User: The site on probable steroid-binding protein 3 from Pentapetalae mixes aromatic and aliphatic side chains with many lysines. How does a binder cover the greasy parts while leaving those charges paired or in water? The starting point is a helical minibinder of 87 residues.

Target: MYPSASSSVTIRRIKAQKESLQNKDSNSPTQSSHFTSPNNKLVFSLLQTPFFLRSISKTTMEFTLQQLKQYDGTDSSKPIYVAIKGRVFDVSTGNTFYGPGGAYALFAGKDASRALAKMSKNEDDVVSNIDGLSDKEIEVLADWEKKFEAKYPVVGRVV

Starting binder: SLKKKQIEEIEEMAEAISILGGEDEEDYEMNMRFIGKLVEQGDNKQAIEIAKSMLKIAKEKVKENPDDEDIISYYKDFKKEFKKLIQ

A model of the two together, with the target as the first chain:
């Protein structure tokens, strides 16, 4: 390991500093939220309107694969979507990877299930079909699903 | 072509930048697994593309923390070694 003790020491110092900061977290009871708004009746009324209810249901939208292509990052007025095992994730906060010029841009606007399972950047693998994958490849796909679930909101499903 | 030693040095520095720059540890892990798979298959060009995206995140962190000498130093060292790699 020639690049050196100094680089390795620096990394260990940084990791130790990170762990120290994480260990200082304290449990706090959740405070009940209080509106400081002067008109709670107005807020309640807006929540009951059909427009607001329809806006809430947008998280359950259905996308054809053709509709999904619109969300490939090439239109800056639209979010970037990636589908995994039929779930459509909004990956817009990951635009460094999924936006134009990013290493994962090929997955944007597509179902990437097979490609992520195989750890492949071949365009022919950017499809939903996961038939014939090994147990290890299925496990890799599950690891990607877990990462996406933790980081990106689900906005719908592929139909 | 890339030497195995140079790849290992880039991975170590990218790990340090990821820890300092606030990239999620799970993001870093999956990206490095992808790089490892591509290198194993001889697809070094695609592995470098992933490393370039990670470098972009580090550059953004340097801009957000202009007075953090540790982040800036790691970014400069990583950029220097990465340029050697792609020649």
């Amino acid at each position: 390991m020639y690049p050196s003790a100094s680089s390795s020491v620096t990394i260990r110092r940084i990791k130790a500093q990170k762990e120290s900061l994480q260990n200082k977290d304290s449990n706090s009871p959740t405070q009940s939220s209080h509106f400081t708004s002067p008109n709670n009746k107005l807020v309640f009324s807006l929540l009951q309107t059909p427009f607001f209810l329809r806006s809430i249901s947008k998280t359950t939208m259905e996308f054809t694969l053709q509709q999904l292509k619109q969300y490939d990052g090439t239109d800056s007025s639209k979010p970037i979507y990636v589908a995994i095992k039929g779930r459509v994730f909004d990956v817009s906060t990951g635009n460094t990877f999924y936006g134009p010029g990013g290493a994962y841009a090929l997955f944007a606007g597509k179902d990437a299930s097979r490609a992520l399972a195989k750890m492949s950047k071949n365009e022919d693998d950017v499809v939903s079909n996961i038939d014939g994958l090994s147990d290890k490849e299925i496990e890799v796909l599950a690891d990607w699903e877990k990462k996406f679930e933790a980081k990106y909101p689900v906005v719908g499903r592929v139909v | 072509s890339l030497k195995k030693k140079q790849i290992e040095e880039i991975e170590e520095m990218a790990e340090a930048i990821s820890i300092l720059g606030g990239e999620d540890e799970e993001d870093y892990e999956m990206n490095m697994r992808f790089i490892g798979k591509l290198v194993e298959q001889g697809d070094n060009k695609q592995a470098i593309e992933i490393a370039k995206s990670m470098l972009k995140i580090a550059k953004e962190k340097v801009k957000e923390n202009p007075d953090d000498e540790d982040i800036i130093s790691y970014y400069k060292d990583f950029k220097k070694e990465f340029k050697k790699l792609i020649q």

Expert: That depends on shape as well as polarity, so each variant needs comparing with the parent sequence, the best design up to that point. Every structure and outcome here is computed, and none comes from a measurement.

User: Binder N31, in helix 2, rests against target F97 and hydrogen-bonds to target Y104. Predict the direction in which N31->H shifts affinity.

Expert: Neither direction; predicted affinity is about unchanged. Histidine keeps the hydrogen bond and touches both target rings, so it seems to do much the same job. The parent sequence stays.

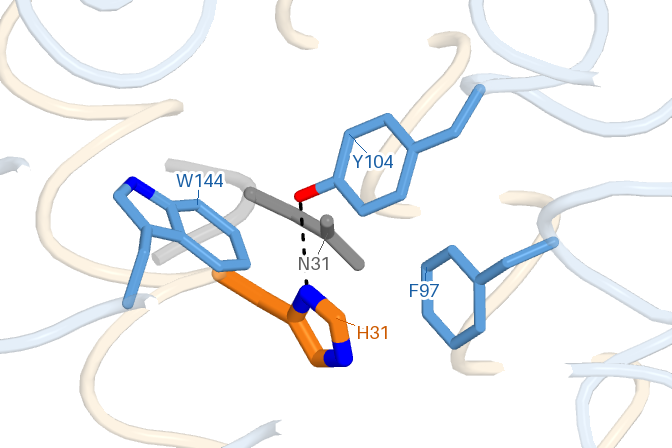
N31->H beside target F97, Y104 and W144, with the old side chain gray, the new one orange and target residues blue. Each close-up shows one of several predicted models, with close polar atoms joined by dashes; the description keeps to bonds found in a majority of the models.

User: In binder helix 1, E9 touches target P3 and A16 touches target I11. Does E9->M/A16->W do anything to binding at all?

Expert: Yes, it strengthens predicted binding. Binder M9 has no steady partner, while W16 lies against target I14. Burying more nonpolar surface under tryptophan is a plausible reason, though neither substitution is isolated. Both enter the parent sequence.

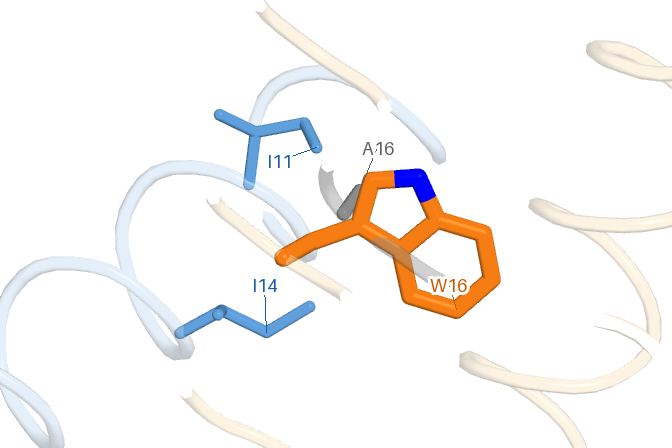
A16->W with target I11 and I14.

User: Binder I50, in helix 3, sits on target A103 and Y104; binder E81, in helix 4, touches target M1 and hydrogen-bonds to its backbone. Say what I50->Y/E81->V does to the interaction.

Expert: It loosens the modelled interaction greatly and is not kept. No reliable placement emerges, so the new contacts are unknown. Tyrosine may be too bulky, and valine's side chain cannot hydrogen-bond; either could contribute.

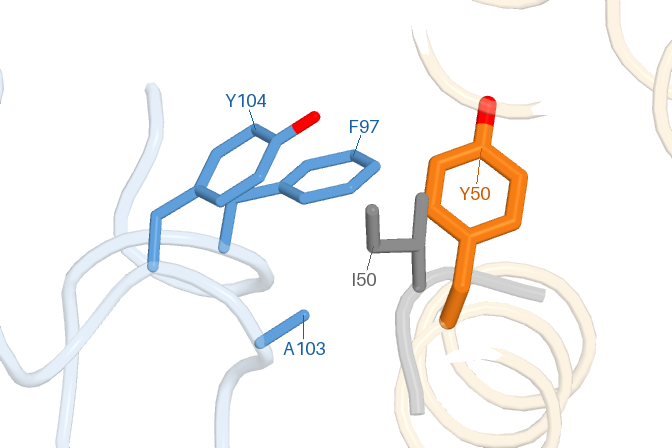
I50->Y laid onto the parent's pose, with target F97, A103 and Y104.

User: Binder E23, in a loop, has no lasting target contact, and K37, in helix 2, leans on target M119. Tell me what E23->G/K37->R does to affinity.

Expert: It leaves predicted affinity about where it is, so the parent sequence stands. Glycine finds no partner, and arginine still meets target M119, probably because it offers a hydrocarbon stem as lysine does.

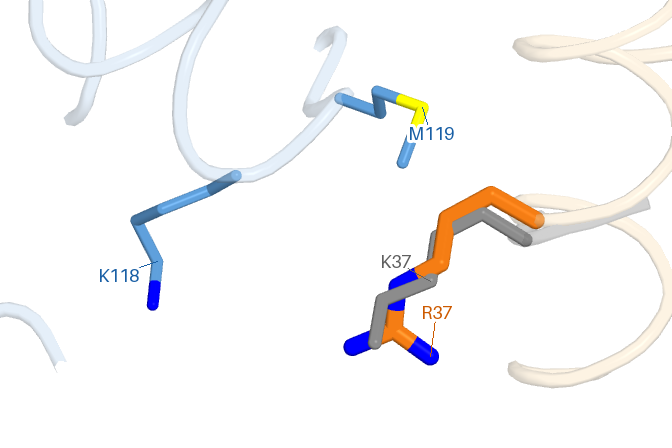
K37->R with target K118 and M119.

User: Take binder E23 again, free of the target, with I50, which covers target A103 and Y104. State whether E23->R/I50->L is favourable or unfavourable for binding.

Expert: Unfavourable in the prediction, and it is dropped. Arginine stays unengaged, while leucine keeps the old contacts and adds target F97. The contacts don't explain the decline; leucine's different branching or extra positive charge facing a lysine-rich site might.

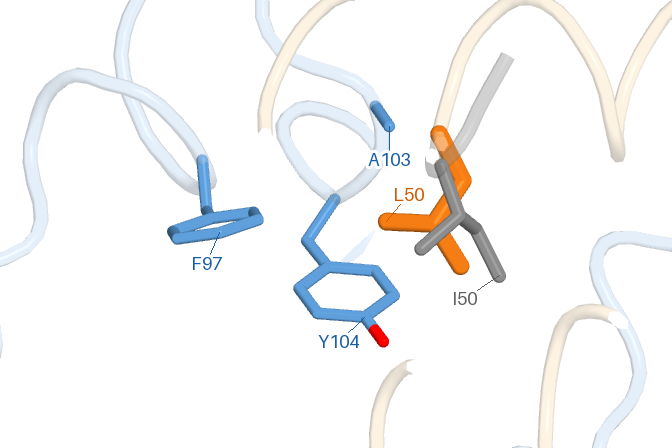
I50->L with target F97, A103 and Y104.

User: Binder I17, in helix 1, makes no consistent contact with the target. Would I17->G make the binder better?

Expert: Probably not; it looks worse in the model, so isoleucine stays. Glycine has no target partner either, but contacts vanish elsewhere, including binder I19 with target K18 and binder E60's hydrogen bond to target T96. Glycine may weaken the helix or the internal packing that positions these residues.

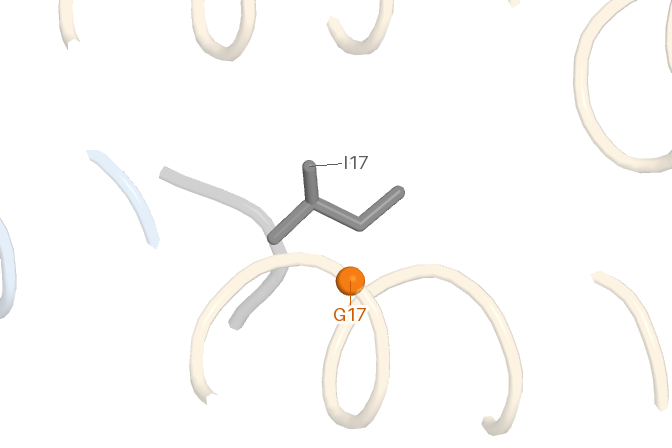
I17->G, with no target residue near enough to draw.

User: In binder helix 1, K5 has no regular target partner and E15 lies against target K15. Which way does K5->M/E15->D shift affinity?

Expert: Neither way; affinity is expected to stay similar. Methionine reaches target Y2, while the shorter aspartate only grazes target K15. A small gain and loss may cancel, or both may matter little. Neither substitution is carried forward.

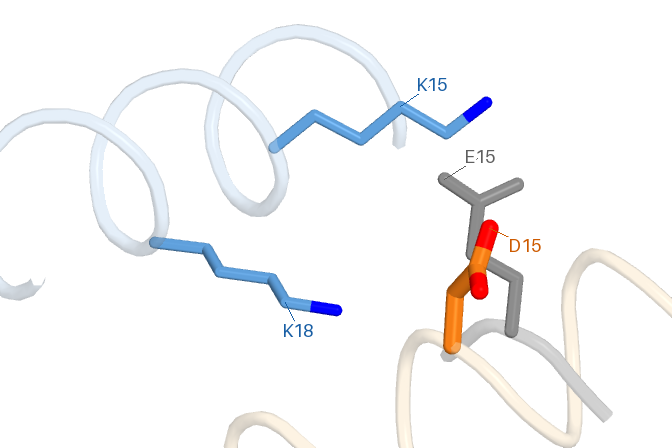
E15->D with target K15 and K18.

User: Binder F34, in helix 2, nestles among target Y104, F107, M119, S120, K121 and W144, and binder I50 meets target A103 and Y104. Does F34->L/I50->T affect binding at all?

Expert: Yes, it sharply weakens predicted binding, leaving no trustworthy pose from which to read contacts. Smaller side chains, one of them polar, probably underfill this hydrophobic patch, though their effects cannot be separated. The parent sequence stays.

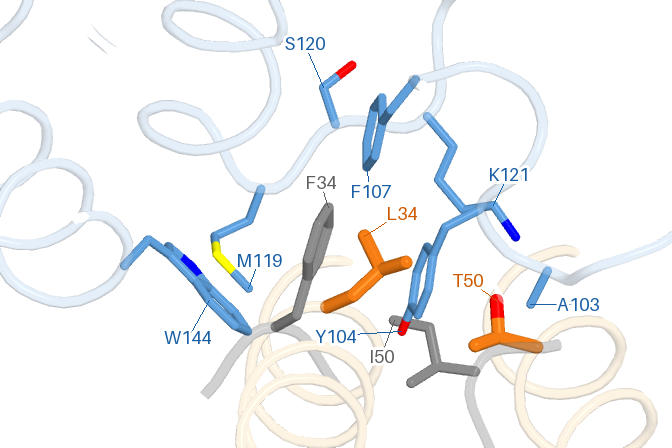
F34->L/I50->T with target A103, Y104, F107, M119, S120, K121 and W144.

User: Binder K56, in helix 3, rests on target T96. Say what K56->T does to the interaction.

Expert: Nothing notable; the modelled interaction holds. Threonine also touches target T96, suggesting that this contact needs neither length nor charge. The parent sequence keeps lysine.

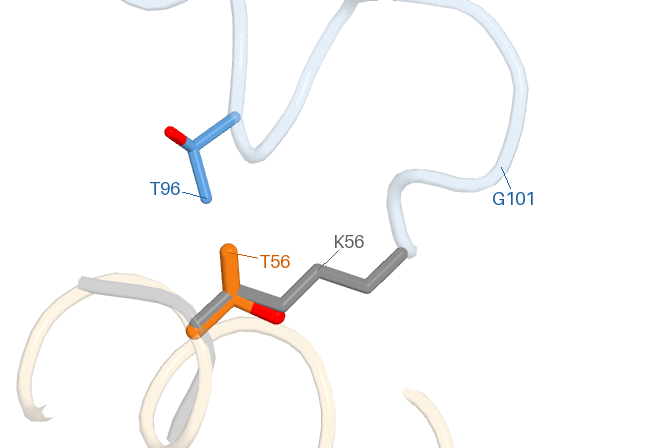
K56->T with target T96 and G101.

User: Binder I19, in helix 1, contacts target I14, K15 and K18; binder E26, in helix 2, skims target K146 and K147. Tell me what I19->L/E26->D does to affinity.

Expert: It leaves computed affinity essentially unchanged and is not adopted. Leucine meets the same partners, apparently as an adequate nonpolar substitute, and aspartate brushes target K147. Binder D27 loses its salt bridge to target K147 while binder D24 gains one to target K151, perhaps compensating.

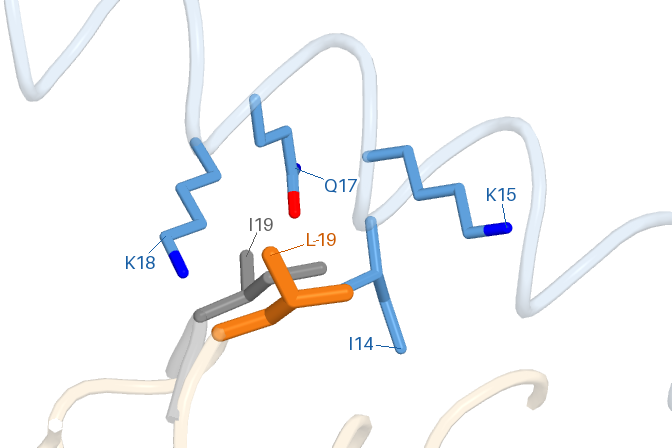
I19->L with target I14, K15, Q17 and K18.

User: In binder helix 2, D27 forms salt bridges with target K147 and K151, and F34 fills the pocket by target Y104 and W144. Is D27->W/F34->W favourable or unfavourable?

Expert: Unfavourable, as modelled, so the parent sequence stands. Binder W27 spreads over target Y98, W144, K147, F148, K151 and Y152, without the salt bridges. Binder W34 keeps the pocket contacts, adding target L116 and a hydrogen bond to the backbone of target M119. Lost charge pairing or crowding may outweigh the broader contact.

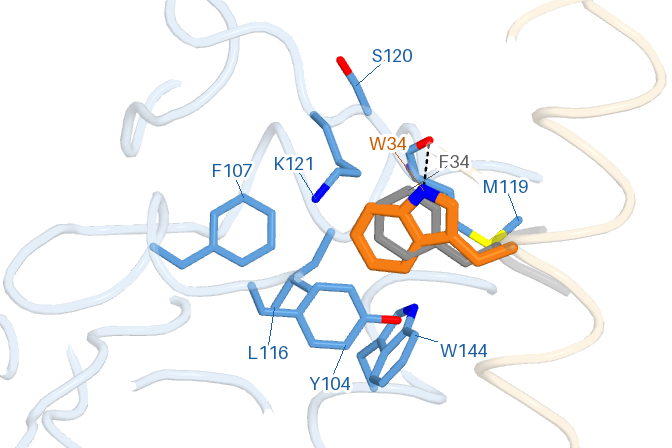
F34->W with target Y104, F107, L116, M119, S120, K121 and W144.

User: Binder E81, in helix 4, touches target M1 and hydrogen-bonds to its backbone. Would E81->L make the binder better?

Expert: Probably not; predicted binding is worse, and glutamate stays. Leucine holds no target contact, the pose shifts, and binder D27 loses its bridge to target K147. Glutamate may act as a polar tether, which would also fit the earlier variant containing E81->V.

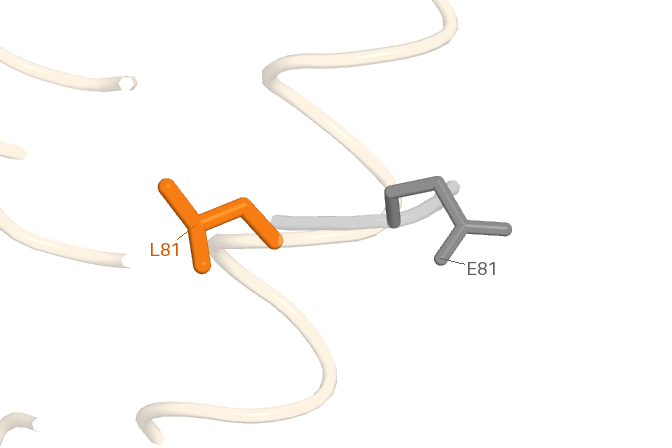
E81->L with the old binder laid onto the new pose and no target residue near enough to draw.

User: Binder Y28, in helix 2, has no stable target contact; S53, in helix 3, touches target F97 and hydrogen-bonds to the backbone of target A103. Predict how Y28->L/S53->Y shifts affinity.

Expert: Downward; affinity is predicted to drop, and the variant is set aside. Binder L28 stays unengaged, while Y53 covers target T96, F97, G102 and A103, moving its hydrogen bond to the backbone of target T96. Serine may fit this close approach better, or losing binder Y28 may disturb the fold.

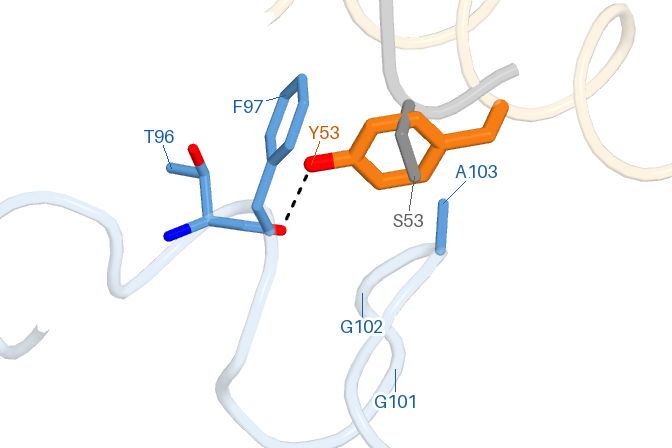
S53->Y with target T96, F97, G101, G102 and A103.

User: Binder D27 pairs with target K147 and K151, and binder M54, in helix 3, presses on target F97. Does D27->E/M54->I do anything to binding?

Expert: Yes, it weakens computed binding and is not kept. Glutamate bridges only to target K151, isoleucine hardly reaches target F97, and binder M30 loses target D143 and K147. Charge and hydrophobicity are preserved, so geometry at either position is the likely cause.

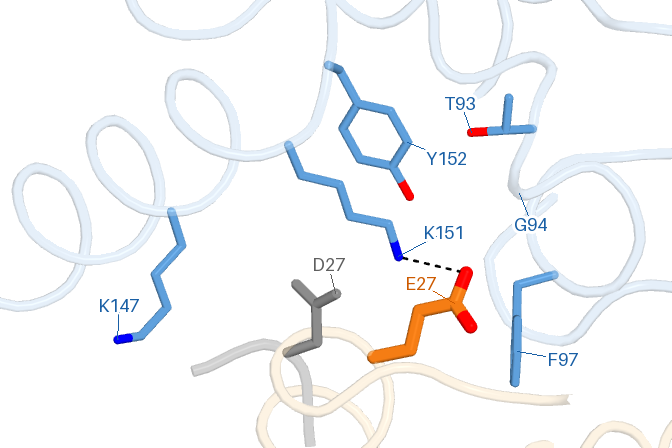
D27->E with target T93, G94, F97, K147, K151 and Y152.

User: Binder R33, in helix 2, touches target M119 and forms a salt bridge with target D143. Say what R33->K does to the interaction.

Expert: Nothing notable; the predicted interaction holds. Lysine stays against target M119 but loses the bridge, suggesting that this ion pair adds little. The parent sequence retains arginine.

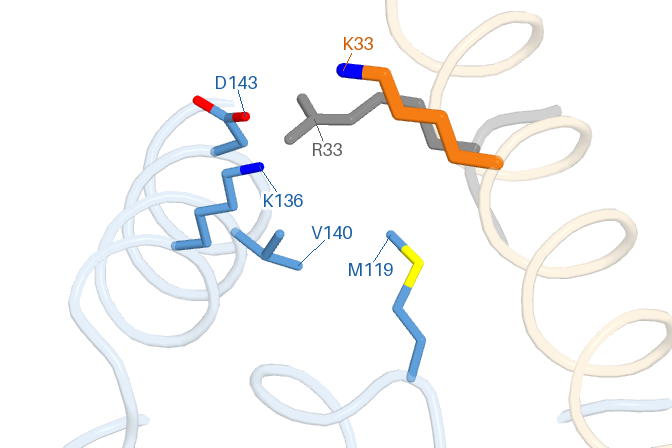
R33->K with target M119, K136, V140 and D143.

User: Binder G21, in the loop after helix 1, has no steady target partner. Tell me what G21->P does to affinity.

Expert: It raises predicted affinity, and proline joins the parent sequence. It only brushes target K18, while binder Y74 regains contact with target I14. With so little direct contact, the benefit may come from stiffening the loop in a suitable shape.

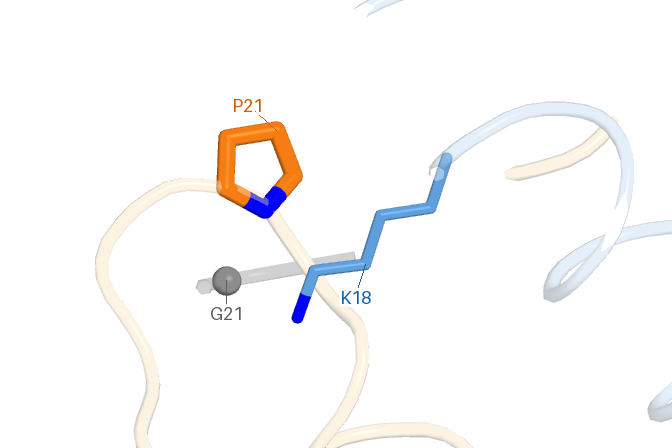
G21->P with target K18.

User: Binder M30, in helix 2, lies against target D143, W144 and K147, and binder I50 against target A103 and Y104. State whether M30->K/I50->L is favourable or unfavourable.

Expert: Strongly unfavourable in the prediction, so neither is kept. Lysine retains target D143 and W144 but loses K147, and leucine again adds target F97. Partly burying a charge beside tryptophan may be costly, although I50->L also appears in an earlier poorer variant and may share responsibility.

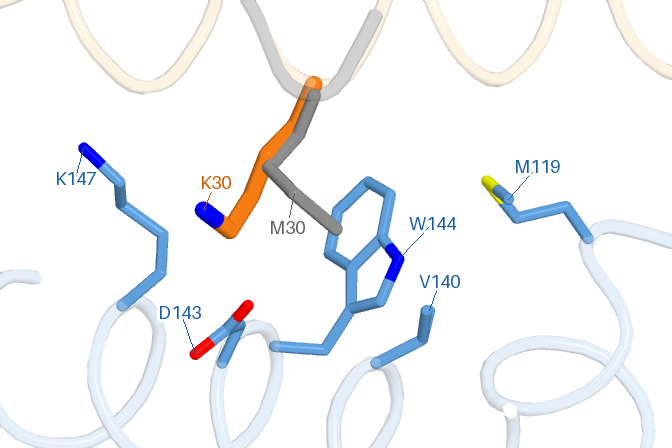
M30->K with target M119, V140, D143, W144 and K147.

User: Binder K5 now touches target Y2, while binder N31 contacts target F97 and Y104, hydrogen-bonding to the latter. Would K5->E/N31->H make the binder better?

Expert: Probably, yes; predicted binding improves, and both are kept. Glutamate just grazes target Y2, histidine preserves asparagine's contacts, and binder D24 gains a salt bridge to target K147. A more negative binder may suit this site. N31->H alone looks neutral in the starting design, but the parent sequence has since changed, so neither substitution can claim the gain.

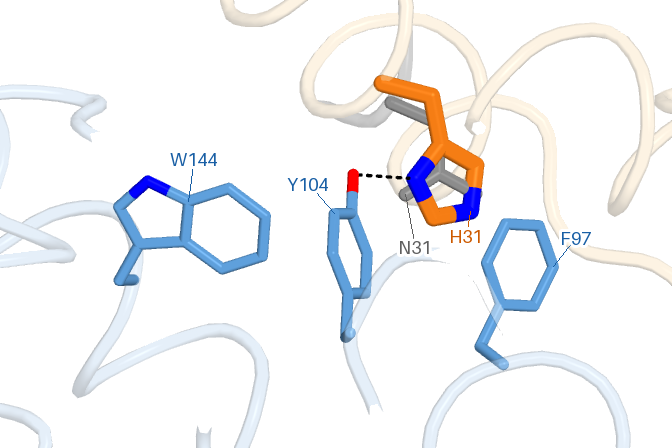
N31->H with target F97, Y104 and W144.

User: Which design comes out best overall?

Expert: The one carrying K5->E/E9->M/A16->W/G21->P/N31->H. It is predicted to be far better than the start, with a confidently modelled interface.

Final binder: SLKKEQIEMIEEMAEWISILPGEDEEDYEMHMRFIGKLVEQGDNKQAIEIAKSMLKIAKEKVKENPDDEDIISYYKDFKKEFKKLIQ

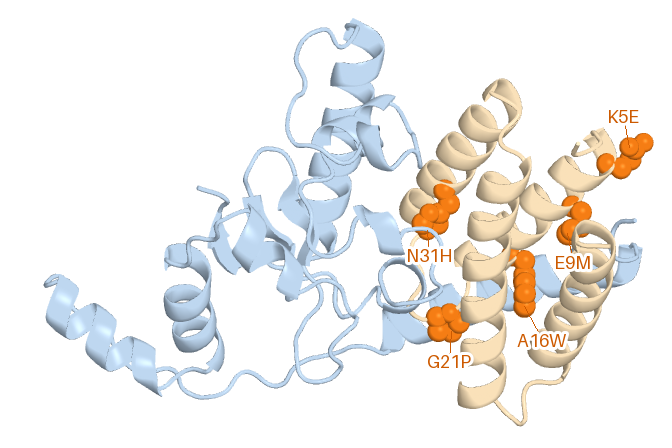
The whole final complex, with the target pale blue, the binder pale orange and side chains that differ from the start as orange spheres.

User: What does this target want from a binder?

Expert: The predictions favour a closely fitted hydrophobic centre: binder F34 in the pocket by target Y104, F107 and W144, binder I50 on target A103 and Y104, binder M30 on target W144, and binder M54 on target F97. Alongside, binder position 31 takes histidine or asparagine to hydrogen-bond with target Y104, and the small binder S53 reaches the target backbone. Most of these preferences are inferred from paired substitutions.

They also favour nonpolar cover for target I11 and I14, supplied by binder W16, I19 and L20, with proline at binder position 21. Acidic binder D24 and D27 complement the target's K147 and K151 patch, while binder positions 33, 37 and 56 tolerate the alternatives tried.

The predictions argue against resizing or charging the central side chains, putting glycine at binder position 17, or making binder E81 nonpolar, although its tether is not a steady contact in the final model. Extra contacts alone are a poor guide, since several variants touch more of the target yet are predicted to bind less well.